# Side-chain preferences at a nanobody interface with DndE

The nanobody covers a largely helical surface of DndE, a bacterial DNA sulfur modification protein. Aliphatic and aromatic side chains make up much of this surface, with charged and polar groups among them. All structures and binding outcomes described here are computational predictions, not measurements.

Target sequence: MIGAPVETVRVNELGKRHLSTLKRRTGIKNWNVICRWALCLSLADPSRPPVIDKGNWSNVEMSWSTFAGQYRELYALVLQARCQQDGFEGGQEVLAEQFRLHLHRGLTNLVSREETRDLKGFLGLVAS

Starting nanobody: EVQLVESGGGLVQAGGSLRLSCVASGITFGNLFLAWYRQPPGNERDWVATIIGNLIPDADSVKGRFTVSRDNAKNTLYLQMNSLEPEDTATYYCWDGFNNIWGQGTLVTVSS

The predicted pose of the binder on its target:
Amino acid sequence: MIGAPVETVRVNELGKRHLSTLKRRTGIKNWNVICRWALCLSLADPSRPPVIDKGNWSNVEMSWSTFAGQYRELYALVLQARCQQDGFEGGQEVLAEQFRLHLHRGLTNLVSREETRDLKGFLGLVAS
Amino acid sequence: EVQLVESGGGLVQAGGSLRLSCVASGITFGNLFLAWYRQPPGNERDWVATIIGNLIPDADSVKGRFTVSRDNAKNTLYLQMNSLEPEDTATYYCWDGFNNIWGQGTLVTVSS
Repeated sequence: MIGAPVETVRVNELGKRHLSTLKRRTGIKNWNVICRWALCLSLADPSRPPVIDKGNWSNVEMSWSTFAGQYRELYALVLQARCQQDGFEGGQEVLAEQFRLHLHRGLTNLVSREETRDLKGFLGLVAS
Repeated sequence: EVQLVESGGGLVQAGGSLRLSCVASGITFGNLFLAWYRQPPGNERDWVATIIGNLIPDADSVKGRFTVSRDNAKNTLYLQMNSLEPEDTATYYCWDGFNNIWGQGTLVTVSS
């Protein structure tokens, strides 16, 4: 059984600014949707994610269950697979750290992409 | 206007093989996060395998028998199913994890 990499998903202040920008651009109301996209964009990038500022956590947080919705095990499994691909051994601390790095790199990459300027129009076709 | 269309299902004898296709259209992020699920008759939809970048994790029930691949030029996801068993009988669905969109499904029936 694959446990959650973190109990609580948090973003630092830079991550919060990226989330706010993405919500404004796309019209997507839920932080968890944007965070899931960010994670997956980063996992698909073969390079290793850079370090983040751990001393500046924002007030944006959610439980793992809120983050992943009905796909809680899938998101944990793909993160574990990425860690194994990158040659990381380890338990919970490694998974938690890699999750945070990928989440934050994903947010930075999403904000910088030309495609996110009209993401609302494109993704609005499938919003619940 | 994002659409997923599965094909390749059919009737096959146990021990046989099938290759399923899922053609994706209208996706801006180049099909970065796709998965196969299956729904056996009278049961819930079960995860089969995922592809995200170079990561291809799969369920233990299909490990070693099913292979996921992708042709990015054709925006097509494939599921190669070998050594099929009657328990693999299900409607197989393609899922786009970015857009949360499902295809219509393709039925695979494995006879004894």

Numbering is sequential along each chain and follows no antibody scheme. The nanobody's binding loops, CDR1, CDR2 and CDR3, all reach the target. In CDR1, L32 meets target L41, and F33 lies against target C40, L74 and Y75. In CDR2, I52 contacts target C40, L43 and A44, L55 meets target R82 and Q85, and P57 rests on target L77. In CDR3, W95 contacts target Y71 and L74, and F98 meets target W37. Framework residue W47 covers target L74 and L77.

Each round makes substitutions in the baseline, the best binder so far, and is judged against it.

## CDR3 at target W37

Round 1 makes F98L in CDR3, and the design ranks higher. The phenylalanine lies against target W37 and forms a backbone hydrogen bond to it. Leucine gives up that bond but touches target R36 and C40 as well as W37. The binder shifts, bringing its L32 to target C40 and its T50 to target V78. A smaller, branched side chain may let the loops settle more closely against the helices. F98L enters the baseline.

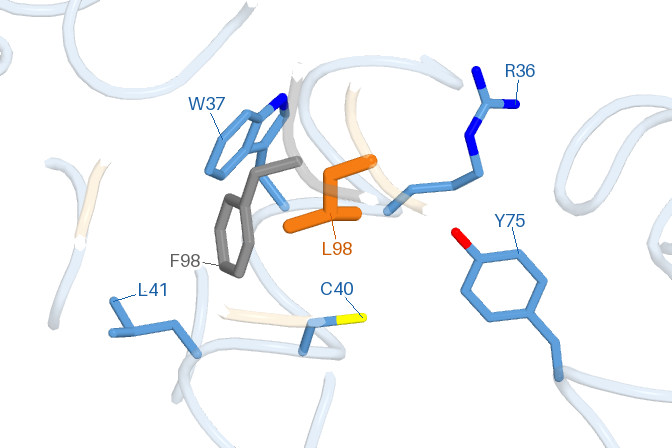
F98L beside target R36, W37, C40, L41 and Y75, with the old side chain gray, the new one orange and target residues blue. Only one of the repeated predictions is pictured each time, with dashes for its possible hydrogen bonds; only those that persist from model to model count as bonds in the text.

## CDR2 and the loops around it

Round 2 tests T28V/I52L, which ranks about level with the baseline. In CDR1, T28 only grazes target L125, whereas valine contacts target W37, G121 and L125. In CDR2, leucine keeps the isoleucine's contacts with target L43 and V78 and trades A44 for C40. Binder T50 and P57 lose target V78 and A81, respectively, so gains and losses may cancel. Neither substitution is kept.

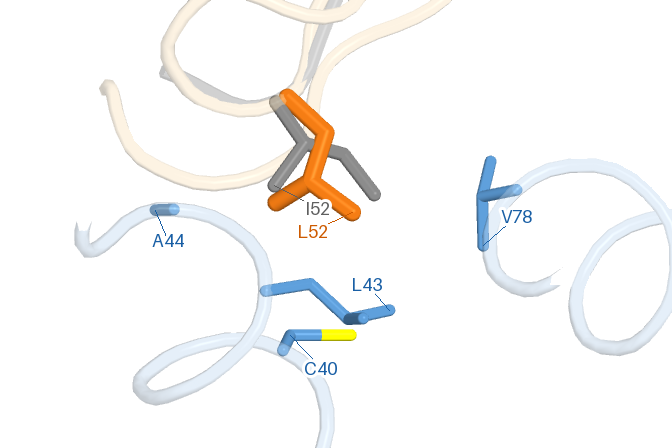
I52L with target C40, L43, A44 and V78.

G30E/I52L/L55I, in round 3, leaves the ranking essentially unchanged. The CDR1 glutamate just brushes target L123, where glycine has no steady partner, and L52 again exchanges target A44 for C40. At position 55, isoleucine keeps target A81 and R82 and gains L43, but loses V78 and Q85. These leucine and isoleucine swaps seem to redistribute nonpolar contact without improving it, and the baseline stands.

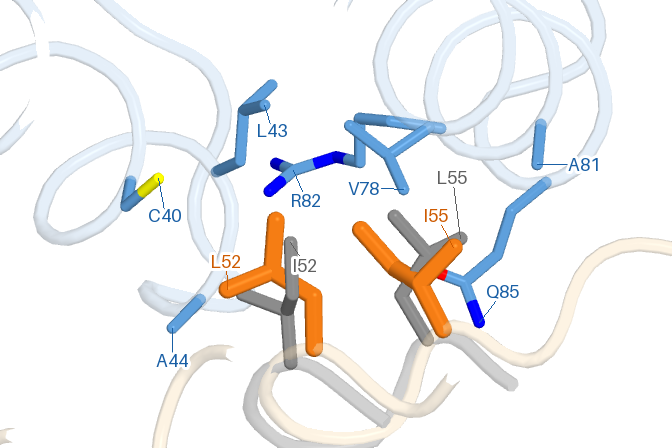
L55I and I52L among target C40, L43, A44, V78, A81, R82 and Q85.

Round 4 introduces T50K/I52V/N100S and scores far below the baseline. Beforehand, T50 and I52 of CDR2 share target V78, and N100 of CDR3 hydrogen-bonds to target Y71. The variant cannot be placed reliably, so its contacts are unknown. A lysine charge beside a nonpolar surface is a plausible cost, but so are a shorter side chain at 52 and disruption of the hydrogen bond.

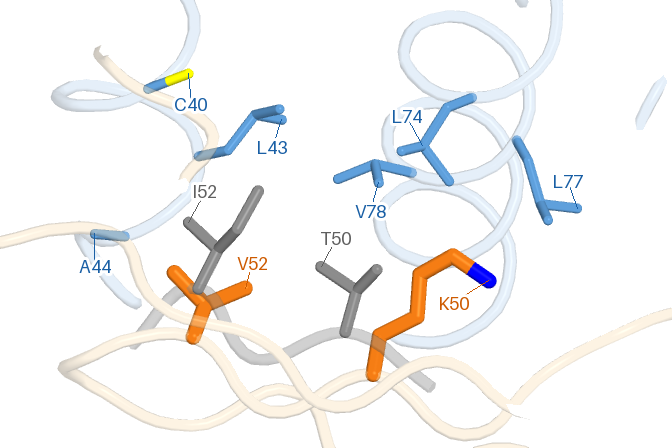
I52V and T50K with target C40, L43, A44, L74, L77 and V78.

In round 5, F29T/L55F is strongly disfavored by the calculation. F29 of CDR1 rests against target W37 and L125, while threonine finds no lasting contact. F55 reaches the same target residues as leucine: V78, A81, R82 and Q85. Despite gains elsewhere, binder L32 loses target L41 and binder P57 loses target L77. Removal of the ring at 29 is the likelier cause, although it is not tested alone.

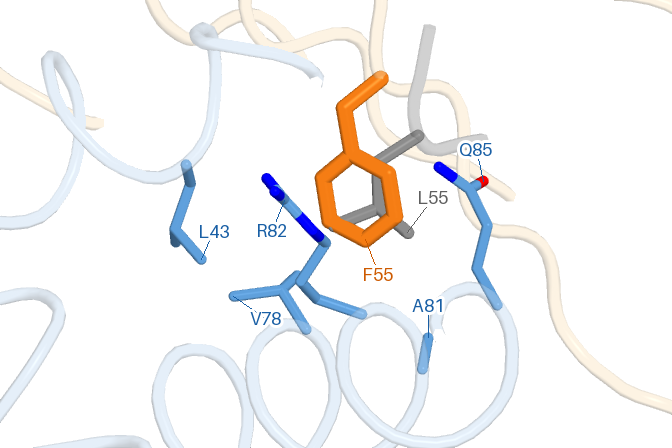
L55F beside target L43, V78, A81, R82 and Q85.

Round 6 combines L32R/T50G/N100L, and the design ranks far lower. No dependable binding arrangement emerges. The substitutions put a charge where L32 meets target C40 and L41, remove the T50 side chain from target V78, and replace the polar N100 that bonds to target Y71. Any of these could contribute.

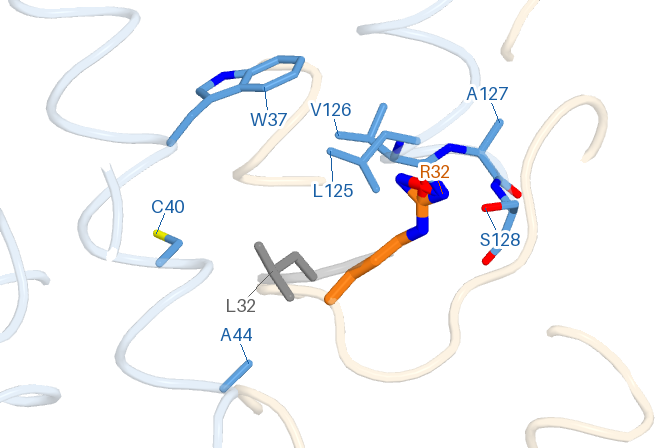
L32R with target W37, C40, A44 and L125 through S128.

With N54I/G97H/L98Y, round 7 also scores far below the baseline. In CDR2, isoleucine settles on target P46, which asparagine only skims. In CDR3, histidine turns a marginal contact with target Y75 into packing against Y71 and Y75 and a hydrogen bond to Y75. Tyrosine at 98 keeps target W37 but leaves R36 and C40 for L123 and A127, and the binder shifts. Restoring a ring here may undo the fit that leucine allows, whatever the other positions gain.

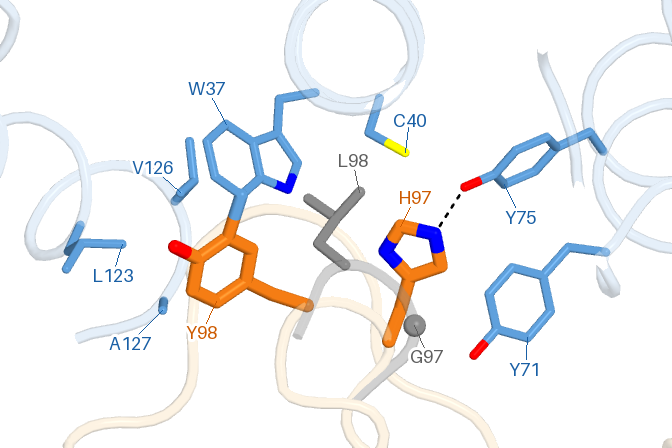
L98Y and G97H near target W37, C40, Y71, Y75, L123 and A127.

Round 8 tests T28V alone, with no appreciable change in rank. Valine contacts target G124 in place of the threonine's faint touch on L125. Binder N54 gains a backbone hydrogen bond to target Q85, while binder L32 loses target C40. The substitution is not carried forward from this round.

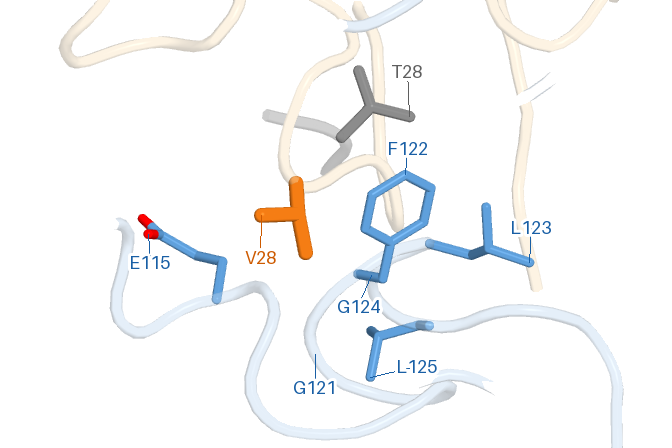
T28V beside target E115 and G121 through L125.

T50I/L55I, both in CDR2, is predicted in round 9 to weaken binding greatly. Position 50 moves from target V78 to L74, and position 55 gives up target V78 and Q85 for L43. Both thus leave V78, but a similar loss is tolerated in round 3, which also includes L55I. Suspicion falls on T50I or on the pairing, and the contacts alone do not explain the size of the drop.

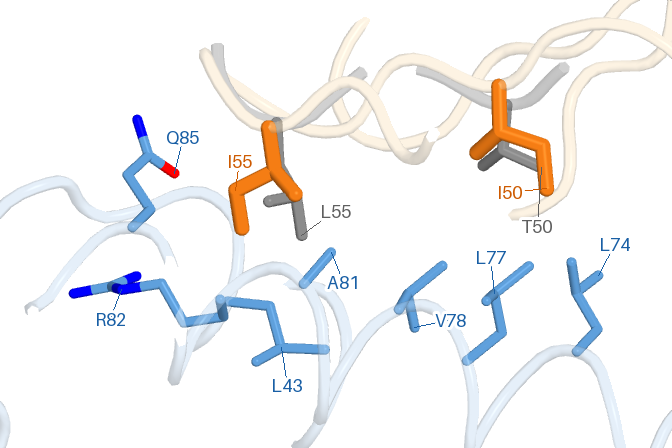
L55I and T50I with target L43, L74, L77, V78, A81, R82 and Q85.

Round 10 makes T28P and scores on a par with the baseline. Proline loses even the slight contact with target L125, while binder F29 gains target E115 and binder L98 forms a backbone hydrogen bond to target W37. Position 28 appears to bear little of the interface, and the baseline is retained.

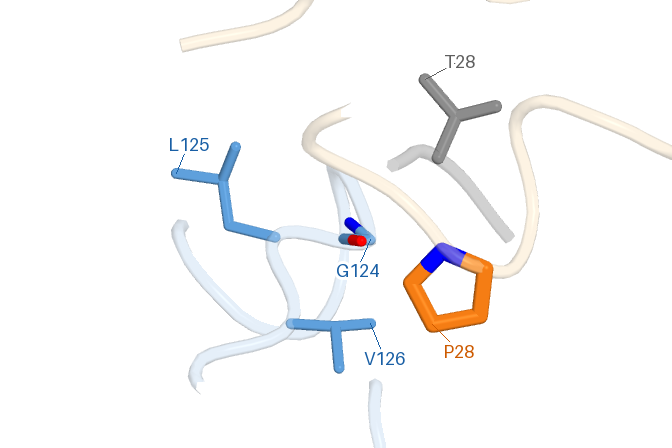
T28P near target G124, L125 and V126.

In round 11, I52F ranks far lower. Isoleucine fits among target L43, A44 and V78, whereas the phenylalanine variant has no reliable placement. Both side chains are hydrophobic, so this single substitution suggests a limit of size or shape: the site seems to accept a branched chain more readily than a rigid ring.

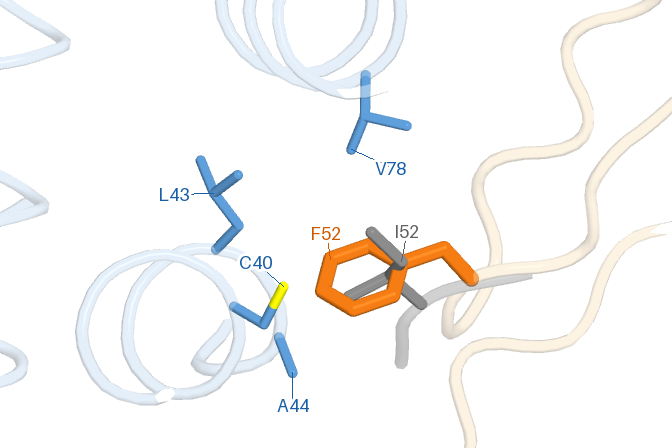
I52F with target C40, L43, A44 and V78.

Round 12 pairs I52W/L98Y, which the calculation strongly disfavors. Rings replace the aliphatic groups that meet target L43, A44 and V78 from CDR2 and target R36, W37 and C40 from CDR3. The complex is too uncertain for new contacts to be read. Crowding at either site would agree with earlier rounds.

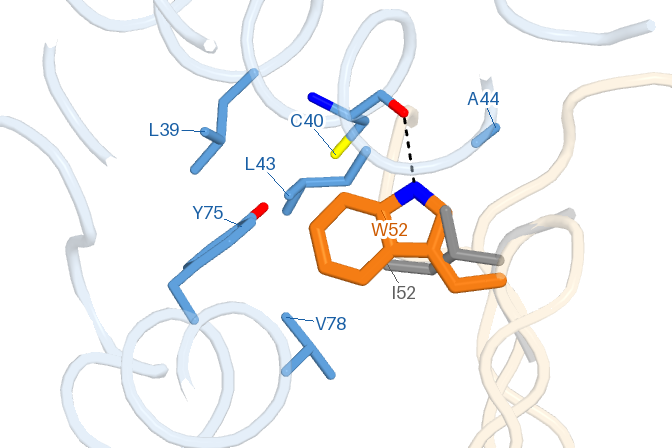
I52W among target L39, C40, L43, A44, Y75 and V78.

## CDR1 and the target's C-terminal region

Round 13 makes G30E/F33M in CDR1 and scores above the baseline. Neither glycine nor glutamate at 30 holds a steady contact, and methionine meets the same target C40, L74 and Y75 as phenylalanine. The differences lie nearby: binder G26 forms a backbone-to-backbone hydrogen bond with target V126, binder I27 reaches target L125, and binder N31 takes up target L41 as binder L32 loses it and target C40. A flexible methionine may let the loop resettle, but neither substitution is isolated. Both are carried forward.

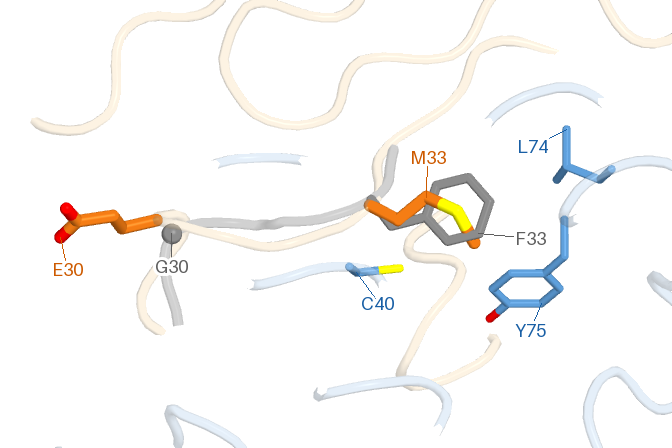
F33M and G30E with target C40, L74 and Y75.

T28V/N31L/N99R, in round 14, is predicted to strengthen binding. Valine exchanges the threonine's hydrogen bonds to the backbone of target G124 for contact with target G121, and position 31 releases target L41. In CDR3, arginine lies against target W37, which asparagine scarcely reaches; its long chain and flat charged group are generally well suited to an aromatic face. Binder F29 gains target R113 and E115, and binder L32 regains target C40, while the recent contacts of binder G26 and I27 disappear. The credit cannot be divided, and all three substitutions join the baseline.

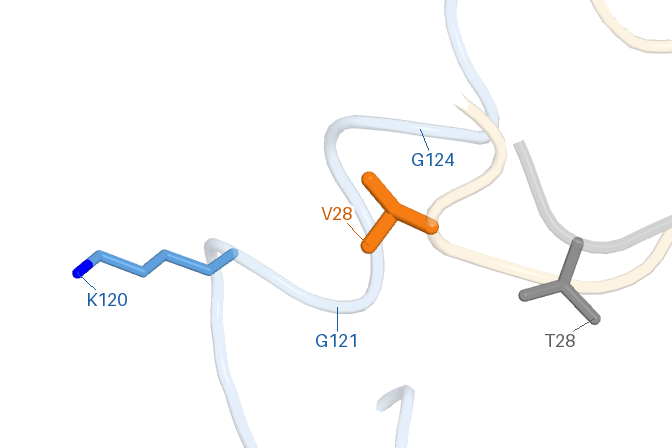
T28V beside target K120, G121 and G124, with the old binder laid onto the new pose.

## The central helices and their rim

Round 15 makes the reversion L98F, and the design ranks far lower. Phenylalanine recovers its backbone hydrogen bond to target W37 but loses target R36 and C40. Among other changes, binder L32 leaves target W37 and binder I52 leaves target V78, and new contacts with target Y71 do not compensate. Together with round 1, this isolates a preference for leucine in two different backgrounds.

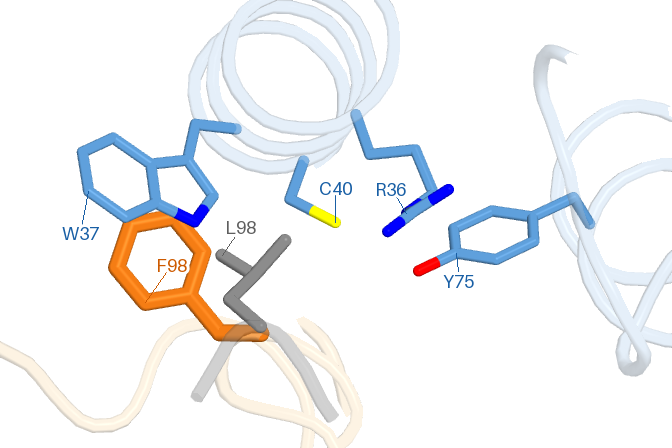
L98F with target R36, W37, C40 and Y75.

In round 16, I52Y/G53Y scores far below the baseline. Y52 keeps target C40 and A44 and hydrogen-bonds to the C40 backbone, but loses target L43 and V78. Y53 rests on target A44, which glycine hardly meets. In CDR1, F29 loses target R113 and E115, and E30 loses a salt bridge to R113 that is present in the baseline. Added bulk in CDR2 may therefore disturb a neighboring loop too.

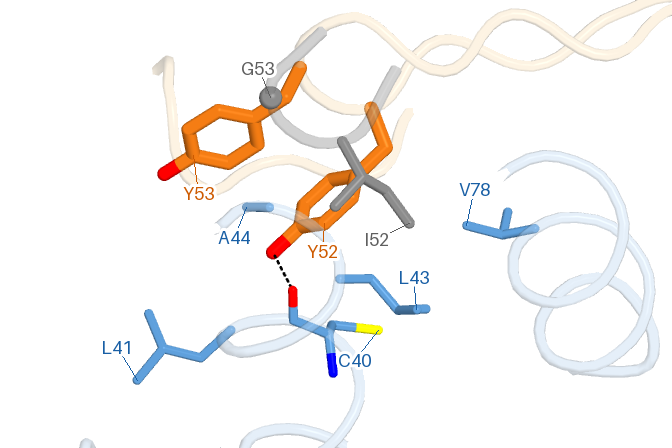
I52Y and G53Y beside target C40, L41, L43, A44 and V78.

Round 17 tests T50I by itself, and it ranks lower. Isoleucine keeps target V78 and adds L74, and binder P57 also reaches V78. However, binder L55 loses V78, binder L32 loses target C40, and binder N54 loses its backbone hydrogen bond to target Q85. The larger side chain seems to gain contact at the expense of other residues.

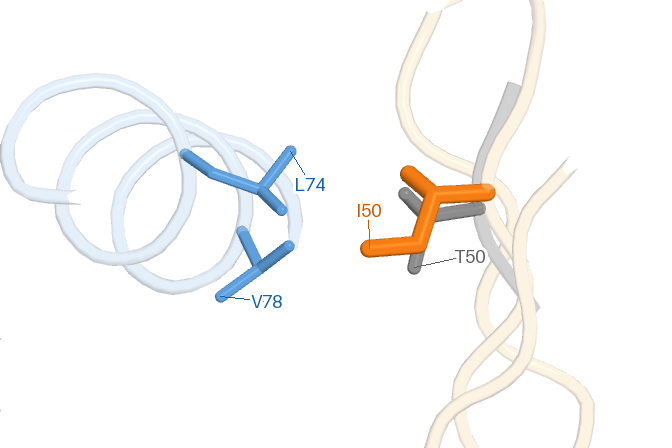
T50I with target L74 and V78.

V28Q, in round 18, is neither favored nor disfavored. Glutamine contacts target G124 where valine contacts G121, again suggesting a tolerant edge of the interface. Valine stays.

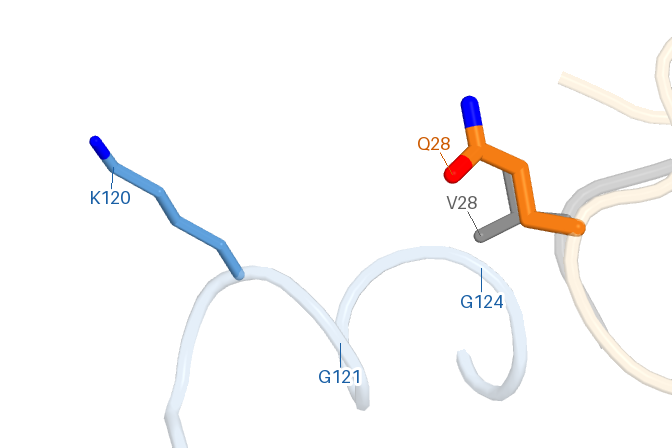
V28Q near target K120, G121 and G124.

## The interface as a whole

The best design carries T28V/G30E/N31L/F33M/F98L/N99R, accumulated in rounds 1, 13 and 14. It ranks far higher than the starting nanobody, and its interface is predicted with confidence.

Final nanobody: EVQLVESGGGLVQAGGSLRLSCVASGIVFELLMLAWYRQPPGNERDWVATIIGNLIPDADSVKGRFTVSRDNAKNTLYLQMNSLEPEDTATYYCWDGLRNIWGQGTLVTVSS

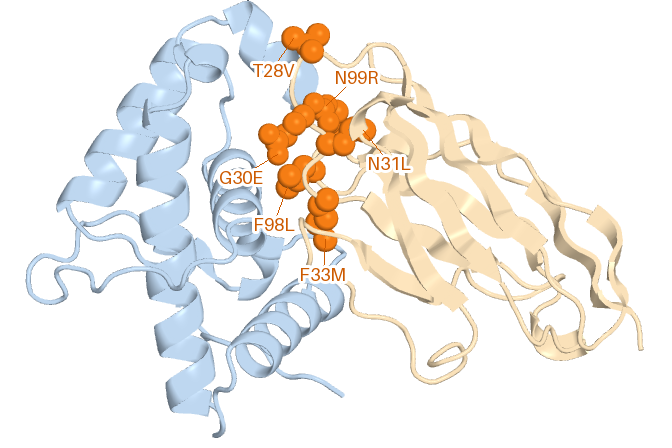
The final complex, with the target pale blue, the binder pale orange and side chains that differ from the start as orange spheres.

On this surface, the predictions favor medium-sized nonpolar side chains around target C40. The clearest cases are binder L98, against target R36, W37 and C40, and binder I52, against target C40, L43, A44 and V78, where leucine also appears tolerated. At binder position 50, beside target V78, threonine is preferred to isoleucine. Binder L32, M33 and L55 extend the nonpolar contact, although the evidence for them comes from combined substitutions. Binder W47, P57 and W95 cover the target stretch from Y71 to A81 and are never varied.

Around this core, the favored design keeps an aromatic F29 and places R99 against target W37, with binder E30 forming a salt bridge to target R113. None of these contributions is isolated. Binder position 28 accepts threonine, valine, proline or glutamine with little effect.

The predictions argue against aromatic rings at binder positions 52 and 98 and against added bulk at 50. More tentatively, they disfavor positive charges at 32 and 50, removal of the ring at 29, and replacement of N100. A new hydrogen bond or an extra contact is not enough on its own, and the calculation appears to reward side chains that fit the helices while leaving room for their neighbors.